User: How can a small helical protein grip a surface that mixes greasy side chains, charges and exposed backbone, when every polar group it buries must give up water? The target is the PH domain of probable Rho-type GTPase-activating protein 2 from Schizosaccharomyces pombe.

Target: HAQKEGVLLKYIENSGLVSRYFYLKDNILYFAENRNSPVLGTIHLKDAQVNRYNANLPIFSIIDPPHEFLTGENYQSAFVIQEKQTETRTGTATVHVLLARDVEDQKSWLRAILRQVP

Starting 70-residue minibinder: MSMRAVQKGVNKRSLDYIRAFAESGEYSPAKARERLARAKRIIESNGYPLSEFRDEIRRAERAIERAARQ

A model of the two together, with the target as the first chain:
Amino acid sequence: HAQKEGVLLKYIENSGLVSRYFYLKDNILYFAENRNSPVLGTIHLKDAQVNRYNANLPIFSIIDPPHEFLTGENYQSAFVIQEKQTETRTGTATVHVLLARDVEDQKSWLRAILRQVP
Amino acid sequence: MSMRAVQKGVNKRSLDYIRAFAESGEYSPAKARERLARAKRIIESNGYPLSEFRDEIRRAERAIERAARQ
């Protein structure tokens, strides 16, 4: 059973903000192209850092903040997950910039995700 | 709000960002042209016709042209 699921826009370098279907199960956030599609990837939430989007976050020393895509009002609905670095999960692959439908959707996602970060 | 509406807003703001940076000189005309072409490709690859963003594209193009004449 997924603790939360739905669509978010995910920043992908050279593709901008791309629609992905996410589902949260235990401490892993899975994403796919669509609800019934194969899993494209995972975000591991154990010991992750989760924040509202702010271009001044320290993680933006790893990637450039996506200024062209997150401007104006949509800033407030964006959030960032930085996975814990491990031998197999490193660098830019561990940083995820996500945009929710609105502030309420963002808060709902943050609540669900933060319950899974020990 | 639907996610299509959110994406449409993102597309509009990305184009306006390019206009603003061309006007301010933060993008050279050549860089602004490159970024505008990239934004158009991203919009189309995400399933949106460029005709939905005609005004934003025209404003960016005019800003680039004005900057190039400087």

Model: It needs to match shapes and replace lost water with polar partners. All structures and outcomes here are computed predictions, not measurements. Each mutant carries substitutions in the binder and is compared with the incumbent, the best design so far.

User: Binder Arg35, in helix 2, forms a salt bridge with target Glu68. True or false: p.Arg35Lys binds about as well as the starting design?

Model: False; it is predicted to bind worse, with no reliable placement on the target. Lysine keeps the charge, so arginine's reach and broad hydrogen-bonding head probably matter.

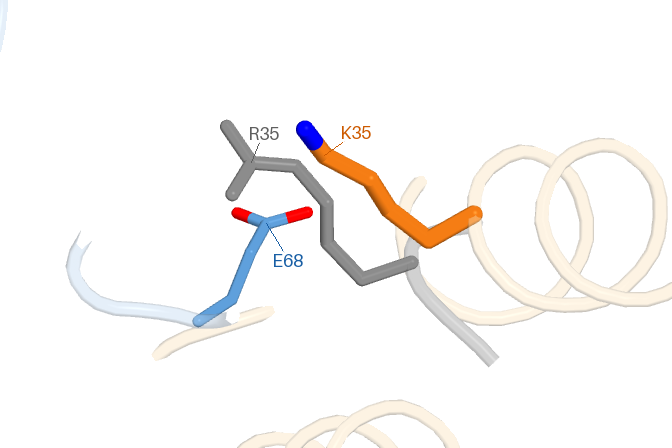
p.Arg35Lys beside target Glu68, with the old side chain gray, the new one orange and target residues blue. Each close-up shows one of several predicted models, with close polar atoms joined by dashes; a bond that most other predictions lack is treated as absent in the text.

User: Binder Ser14, in helix 1, grazes target Glu68 and Phe69, while Asn46, in helix 2, skims target Ser15, Leu17 and Val18. What's the likely effect of p.Ser14Lys with p.Asn46Met?

Model: Likely a large loss in binding. The pose becomes uncertain, so contacts cannot say which substitution is responsible.

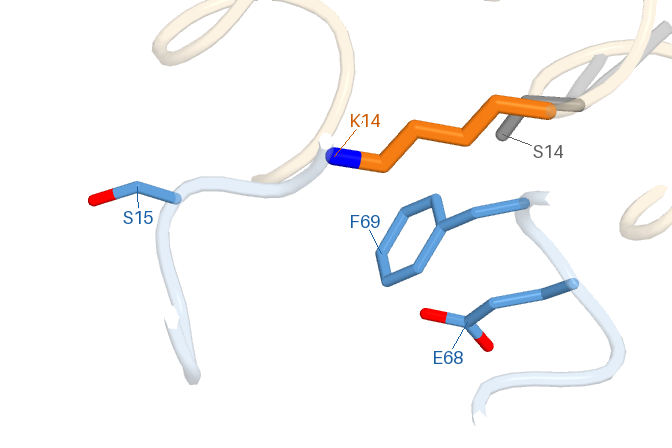
p.Ser14Lys with target Ser15, Glu68 and Phe69.

User: In helix 1, Met3 rests against target Val7, Leu9 and Arg101, and Val6 against target Leu99 and Arg101. How does binding shift, if at all, with p.Met3Gln and p.Val6Trp?

Model: Predicted binding shifts downward, and no dependable pose emerges. Glutamine may be too polar for this greasy patch, or tryptophan too bulky.

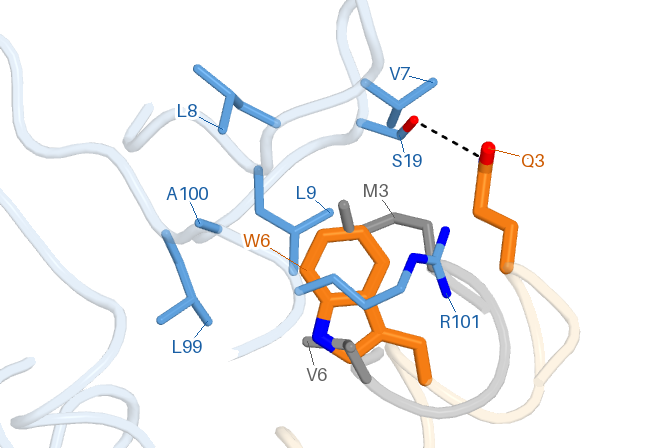
p.Val6Trp and p.Met3Gln near target Val7, Leu9, Leu99 and Arg101.

User: Ile18, in helix 1, only brushes target Glu68. Would you expect p.Ile18Leu to help the binder engage?

Model: No, it should hinder engagement severely. The complex is no longer modelled with confidence, which so faint a contact doesn't explain.

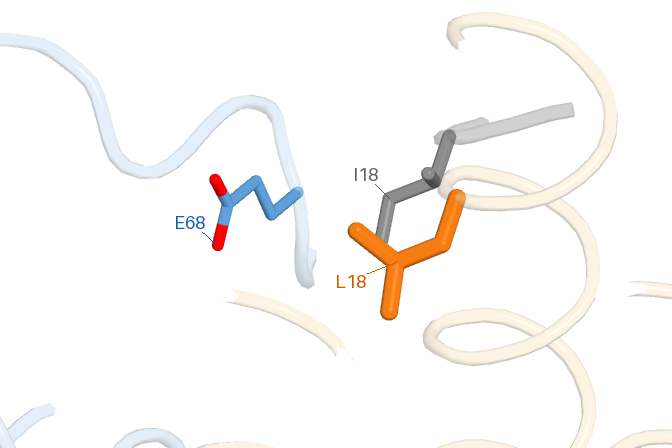
p.Ile18Leu near target Glu68.

User: Back to Arg35 and its bridge to target Glu68. Would p.Arg35Phe make a stronger or weaker candidate?

Model: Much weaker, the prediction suggests, with no settled pose. An uncharged ring cannot form that bridge, which plausibly accounts for the loss.

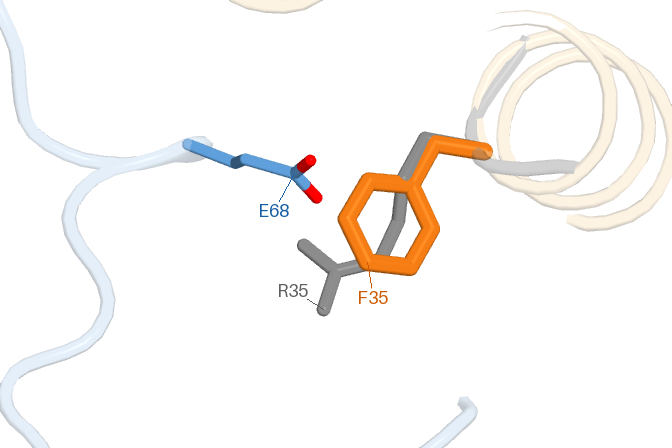
p.Arg35Phe, overlaid on the earlier design's pose, beside target Glu68.

User: Val6 lies against target Leu99 and Arg101, and Arg35 pairs with target Glu68. True or false: p.Val6Ala with p.Arg35Asp binds about like the incumbent?

Model: False; predicted binding is far worse, and the placement is unreliable. Aspartate could repel the target's glutamate, and alanine offers less surface, but their effects are not separated.

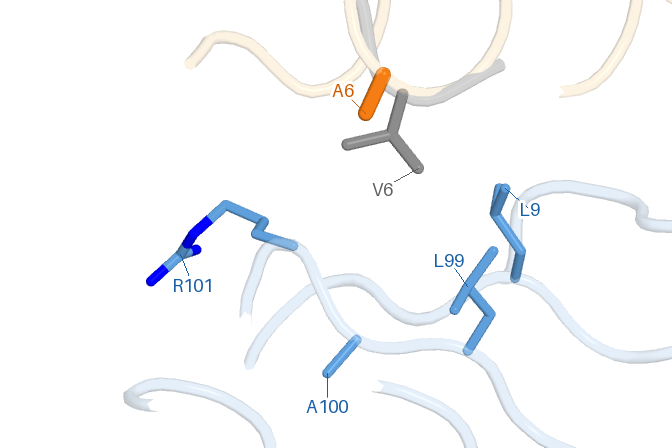
p.Val6Ala, overlaid on the earlier design's pose, with target Leu9, Leu99, Ala100 and Arg101.

User: Met1, in the binder's opening loop, grazes target Arg101 and Asp102. Val10, in helix 1, nestles against target Leu17 and Phe69. What's the likely effect of p.Met1Leu with p.Val10Thr?

Model: Likely a steep loss, with no trustworthy pose. Threonine would put a hydroxyl in nonpolar surroundings, although the leucine may contribute too.

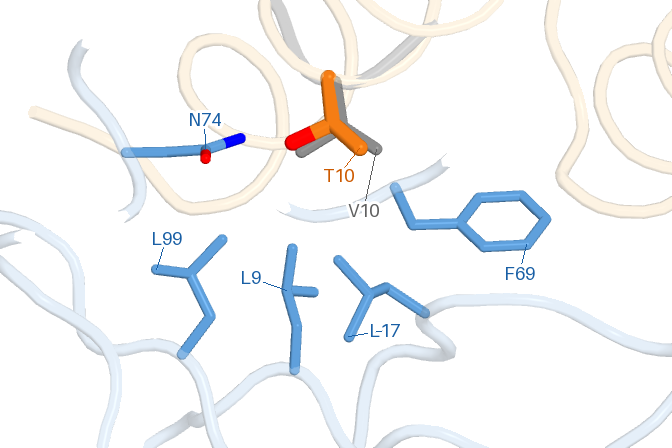
p.Val10Thr, overlaid on the earlier design's pose, near target Leu9, Leu17 and Phe69.

User: Ser14 makes only glancing contact with target Glu68 and Phe69. How does binding shift, if at all, with p.Ser14Leu?

Model: It shifts upward in the prediction, and this mutant becomes the incumbent. Leu14 settles against both residues, while binder Val10 loses contact with Phe69. Leucine probably fills space that serine leaves open, covering the ring and the glutamate's carbon stem.

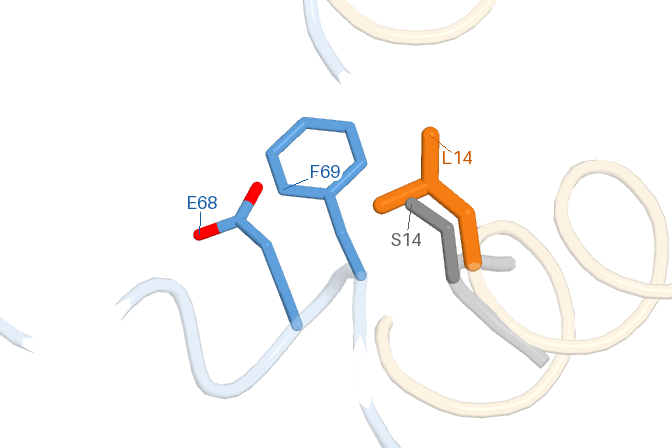
p.Ser14Leu with target Glu68 and Phe69.

User: Met1 brushes target Arg101 and Asp102, and Phe21, in helix 1, has no consistent partner on the target. Would p.Met1Gln with p.Phe21Lys help engagement?

Model: Yes, it is predicted to help, and both carry forward. Gln1 merely grazes target Arg101, and Lys21 makes no lasting contact, so the interface doesn't explain the gain.

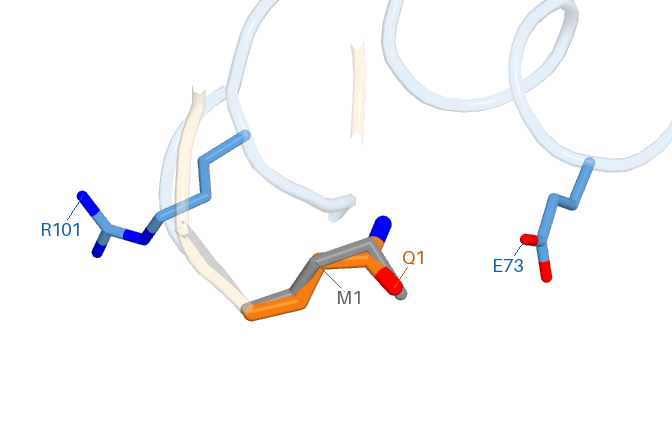
p.Met1Gln with target Glu73 and Arg101.

User: Met3 now sits against target Val7, Leu9, Ala100 and Arg101. Is p.Met3Phe a stronger or weaker candidate?

Model: Far weaker, by prediction. Phe3 keeps those neighbors and adds target Leu8, and Val10 regains target Phe69, but binder Gln7 loses target Leu9. The rigid ring may fit less comfortably than flexible methionine, despite touching more.

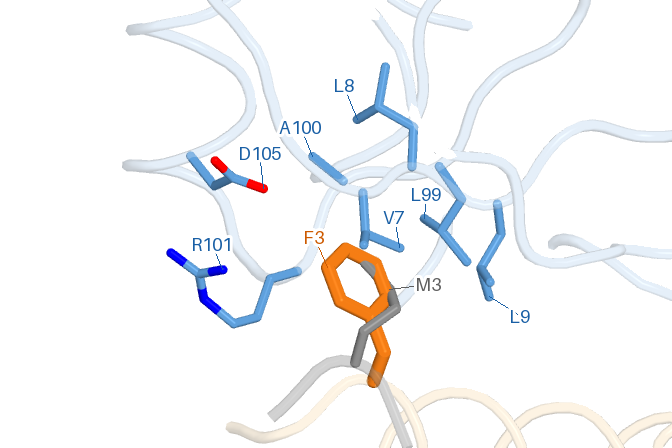
p.Met3Phe among target Val7, Leu8, Leu9, Ala100 and Arg101.

User: Gln1 grazes target Arg101, and Asn46 skims target Ser15, Leu17 and Val18. True or false: p.Gln1Met with p.Asn46Gln binds about like the incumbent?

Model: False; it is predicted to bind better and becomes the incumbent. The restored Met1 hydrogen-bonds through its backbone to target Arg101, and Gln46 to the backbone of target Ser15 and Leu17. Binder Val10 picks up target Phe69 and Ile42 gains target Asn14, while Arg13 loosens from target Thr71. Glutamine's extra carbon plausibly brings its amide within reach, though neither substitution is isolated.

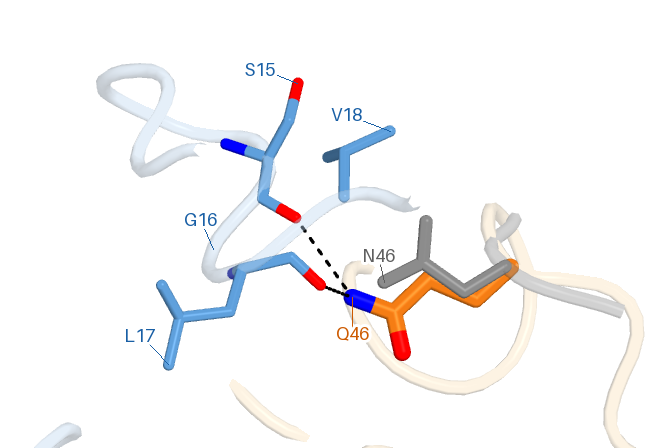
p.Asn46Gln beside target Ser15, Gly16, Leu17 and Val18.

User: Val6 now leans on target Arg101, and Arg35 still bridges to target Glu68. What's the likely effect of p.Val6Thr with p.Arg35Tyr?

Model: Likely a large loss. Thr6 touches target Leu99 and Arg101 and hydrogen-bonds to the latter's backbone, and Val10 reaches target Asn74. However, Tyr35 finds no stable partner, Met1 loses its hydrogen bond, and Ile42 leaves target Asn14. The missing salt bridge is a likely cause, given the other mutants at position 35.

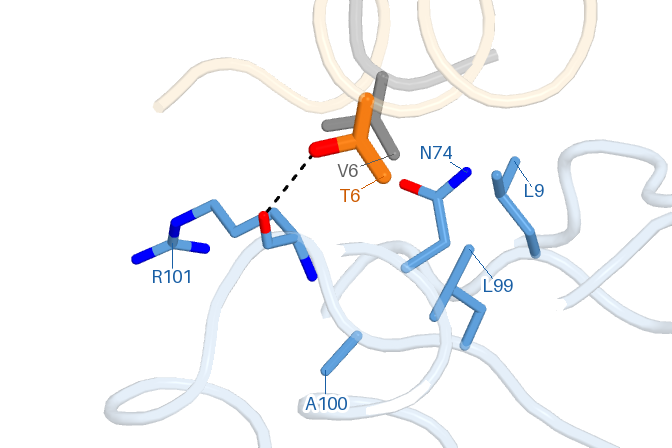
p.Val6Thr near target Leu99, Ala100 and Arg101.

User: Leu14 covers target Glu68 and Phe69, and Arg35 pairs with that glutamate. How does binding shift, if at all, with p.Leu14Asn and p.Arg35Asn?

Model: Sharply downward, as modelled. Binder Asn14 only brushes target His67, and Asn35 holds nothing steadily. Tyr17 slides from target Glu68 toward Leu70 and Thr71, Arg13 meets target Asn74, and Val6 and Val10 lose target Arg101 and Phe69, respectively. Removing both nonpolar cover and charge probably lets the binder slip.

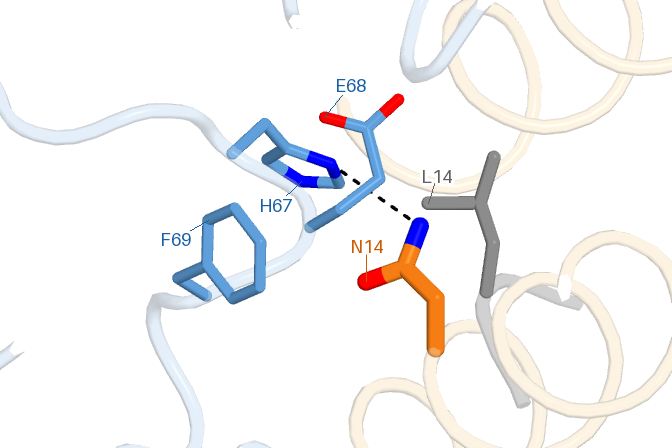
p.Leu14Asn with target His67, Glu68 and Phe69.

User: Leu14 lies over target Glu68 and Phe69. Tyr17, in helix 1, rests on target His67 and Glu68 and hydrogen-bonds to the histidine. Would p.Leu14Asn with p.Tyr17Phe help engagement?

Model: No, it is expected to hinder it. Binder Asn14 retains only target Phe69, and Phe17 keeps the ring contacts but lacks the hydrogen-bonding hydroxyl. Either loss could matter.

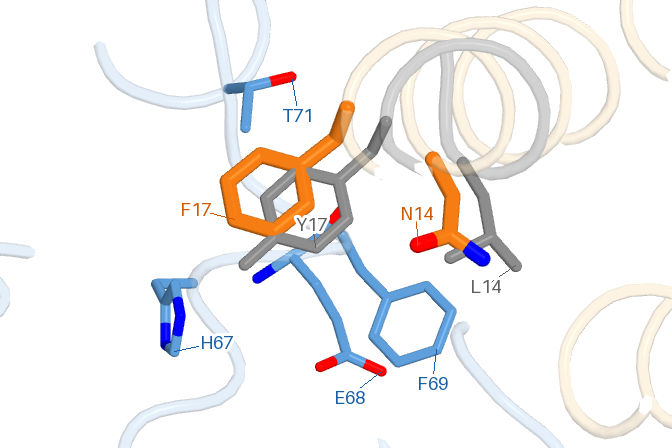
p.Tyr17Phe and p.Leu14Asn with target His67, Glu68, Phe69 and Thr71.

User: In helix 1, Gln7 touches target Leu9 and hydrogen-bonds to the backbone of target Leu17, while Arg13 grazes target Thr71 and Asn74. Is p.Gln7Leu with p.Arg13Asn stronger or weaker?

Model: Weaker, the prediction suggests. Leu7 keeps target Leu9 but cannot make the hydrogen bond, and Asn13 grazes the same residues as before. Gln46 also loses its backbone bonds, and Ile42 its contact with target Asn14. Gln7 may help hold this edge in register, though it is not changed alone.

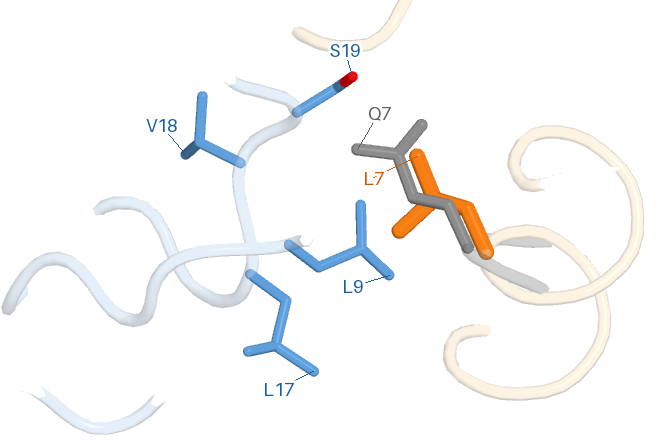
p.Gln7Leu with target Leu9, Leu17, Val18 and Ser19.

User: Met3 nestles among target Val7, Leu8, Leu9, Ala100 and Arg101. Ile42, in helix 2, meets target Asn14, Ser15 and Phe69. True or false: p.Met3Glu with p.Ile42Leu binds about like the incumbent?

Model: False; predicted binding is far worse, with no credible pose. Burying a carboxylate in a largely nonpolar patch is probably costly, and leucine's different branching could add to that.

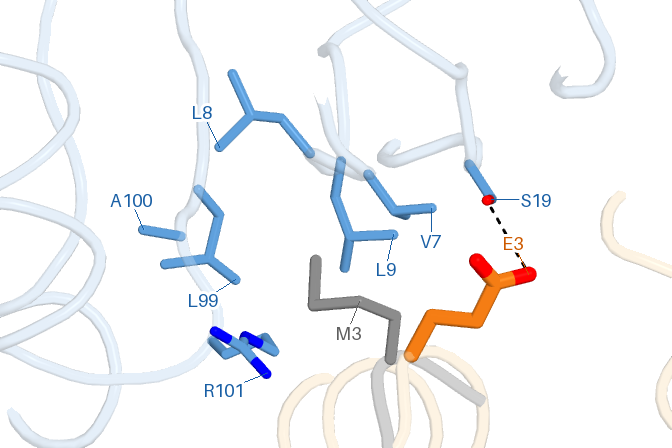
p.Met3Glu near target Val7, Leu8, Leu9, Ala100 and Arg101.

User: Which design is best overall?

Model: The one carrying p.Ser14Leu, p.Phe21Lys and p.Asn46Gln, with Met1 restored. It is predicted to bind far better than the start, with a confidently modelled interface.

Final sequence: MSMRAVQKGVNKRLLDYIRAKAESGEYSPAKARERLARAKRIIESQGYPLSEFRDEIRRAERAIERAARQ

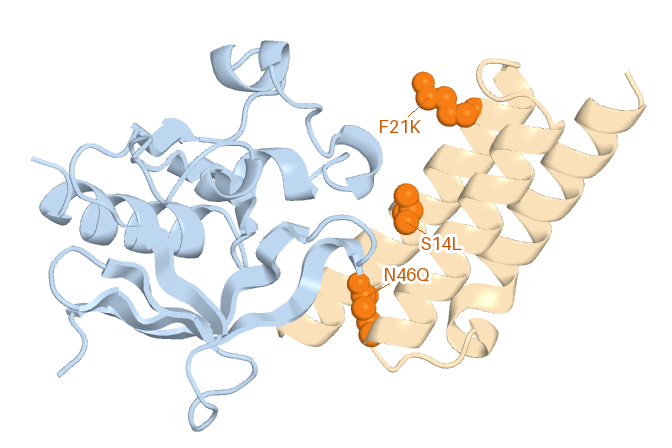
The final complex, with the target pale blue, the binder pale orange and side chains that differ from the start as orange spheres.

User: So what does this target want from a binder?

Model: The predictions favor nonpolar packing bordered by well-placed polar groups. The clearest evidence is for flexible methionine at binder position 3, against the target's Val7 to Leu9 strand; leucine at 14, over target Glu68 and Phe69; and arginine at 35, pairing with Glu68 alongside binder Arg38.

With support only from paired substitutions, they favor compact nonpolar Val6, Val10 and Ile42, Tyr17's hydroxyl toward target His67, and glutamines at 7 and 46 to reach the target's backbone around Ser15 and Leu17.

They argue against replacing Arg35, even with lysine, against a ring at position 3, and more tentatively against polar side chains at 3, 10 or 14. Binder Ile18 is also best left alone, since even leucine there brings a large predicted loss.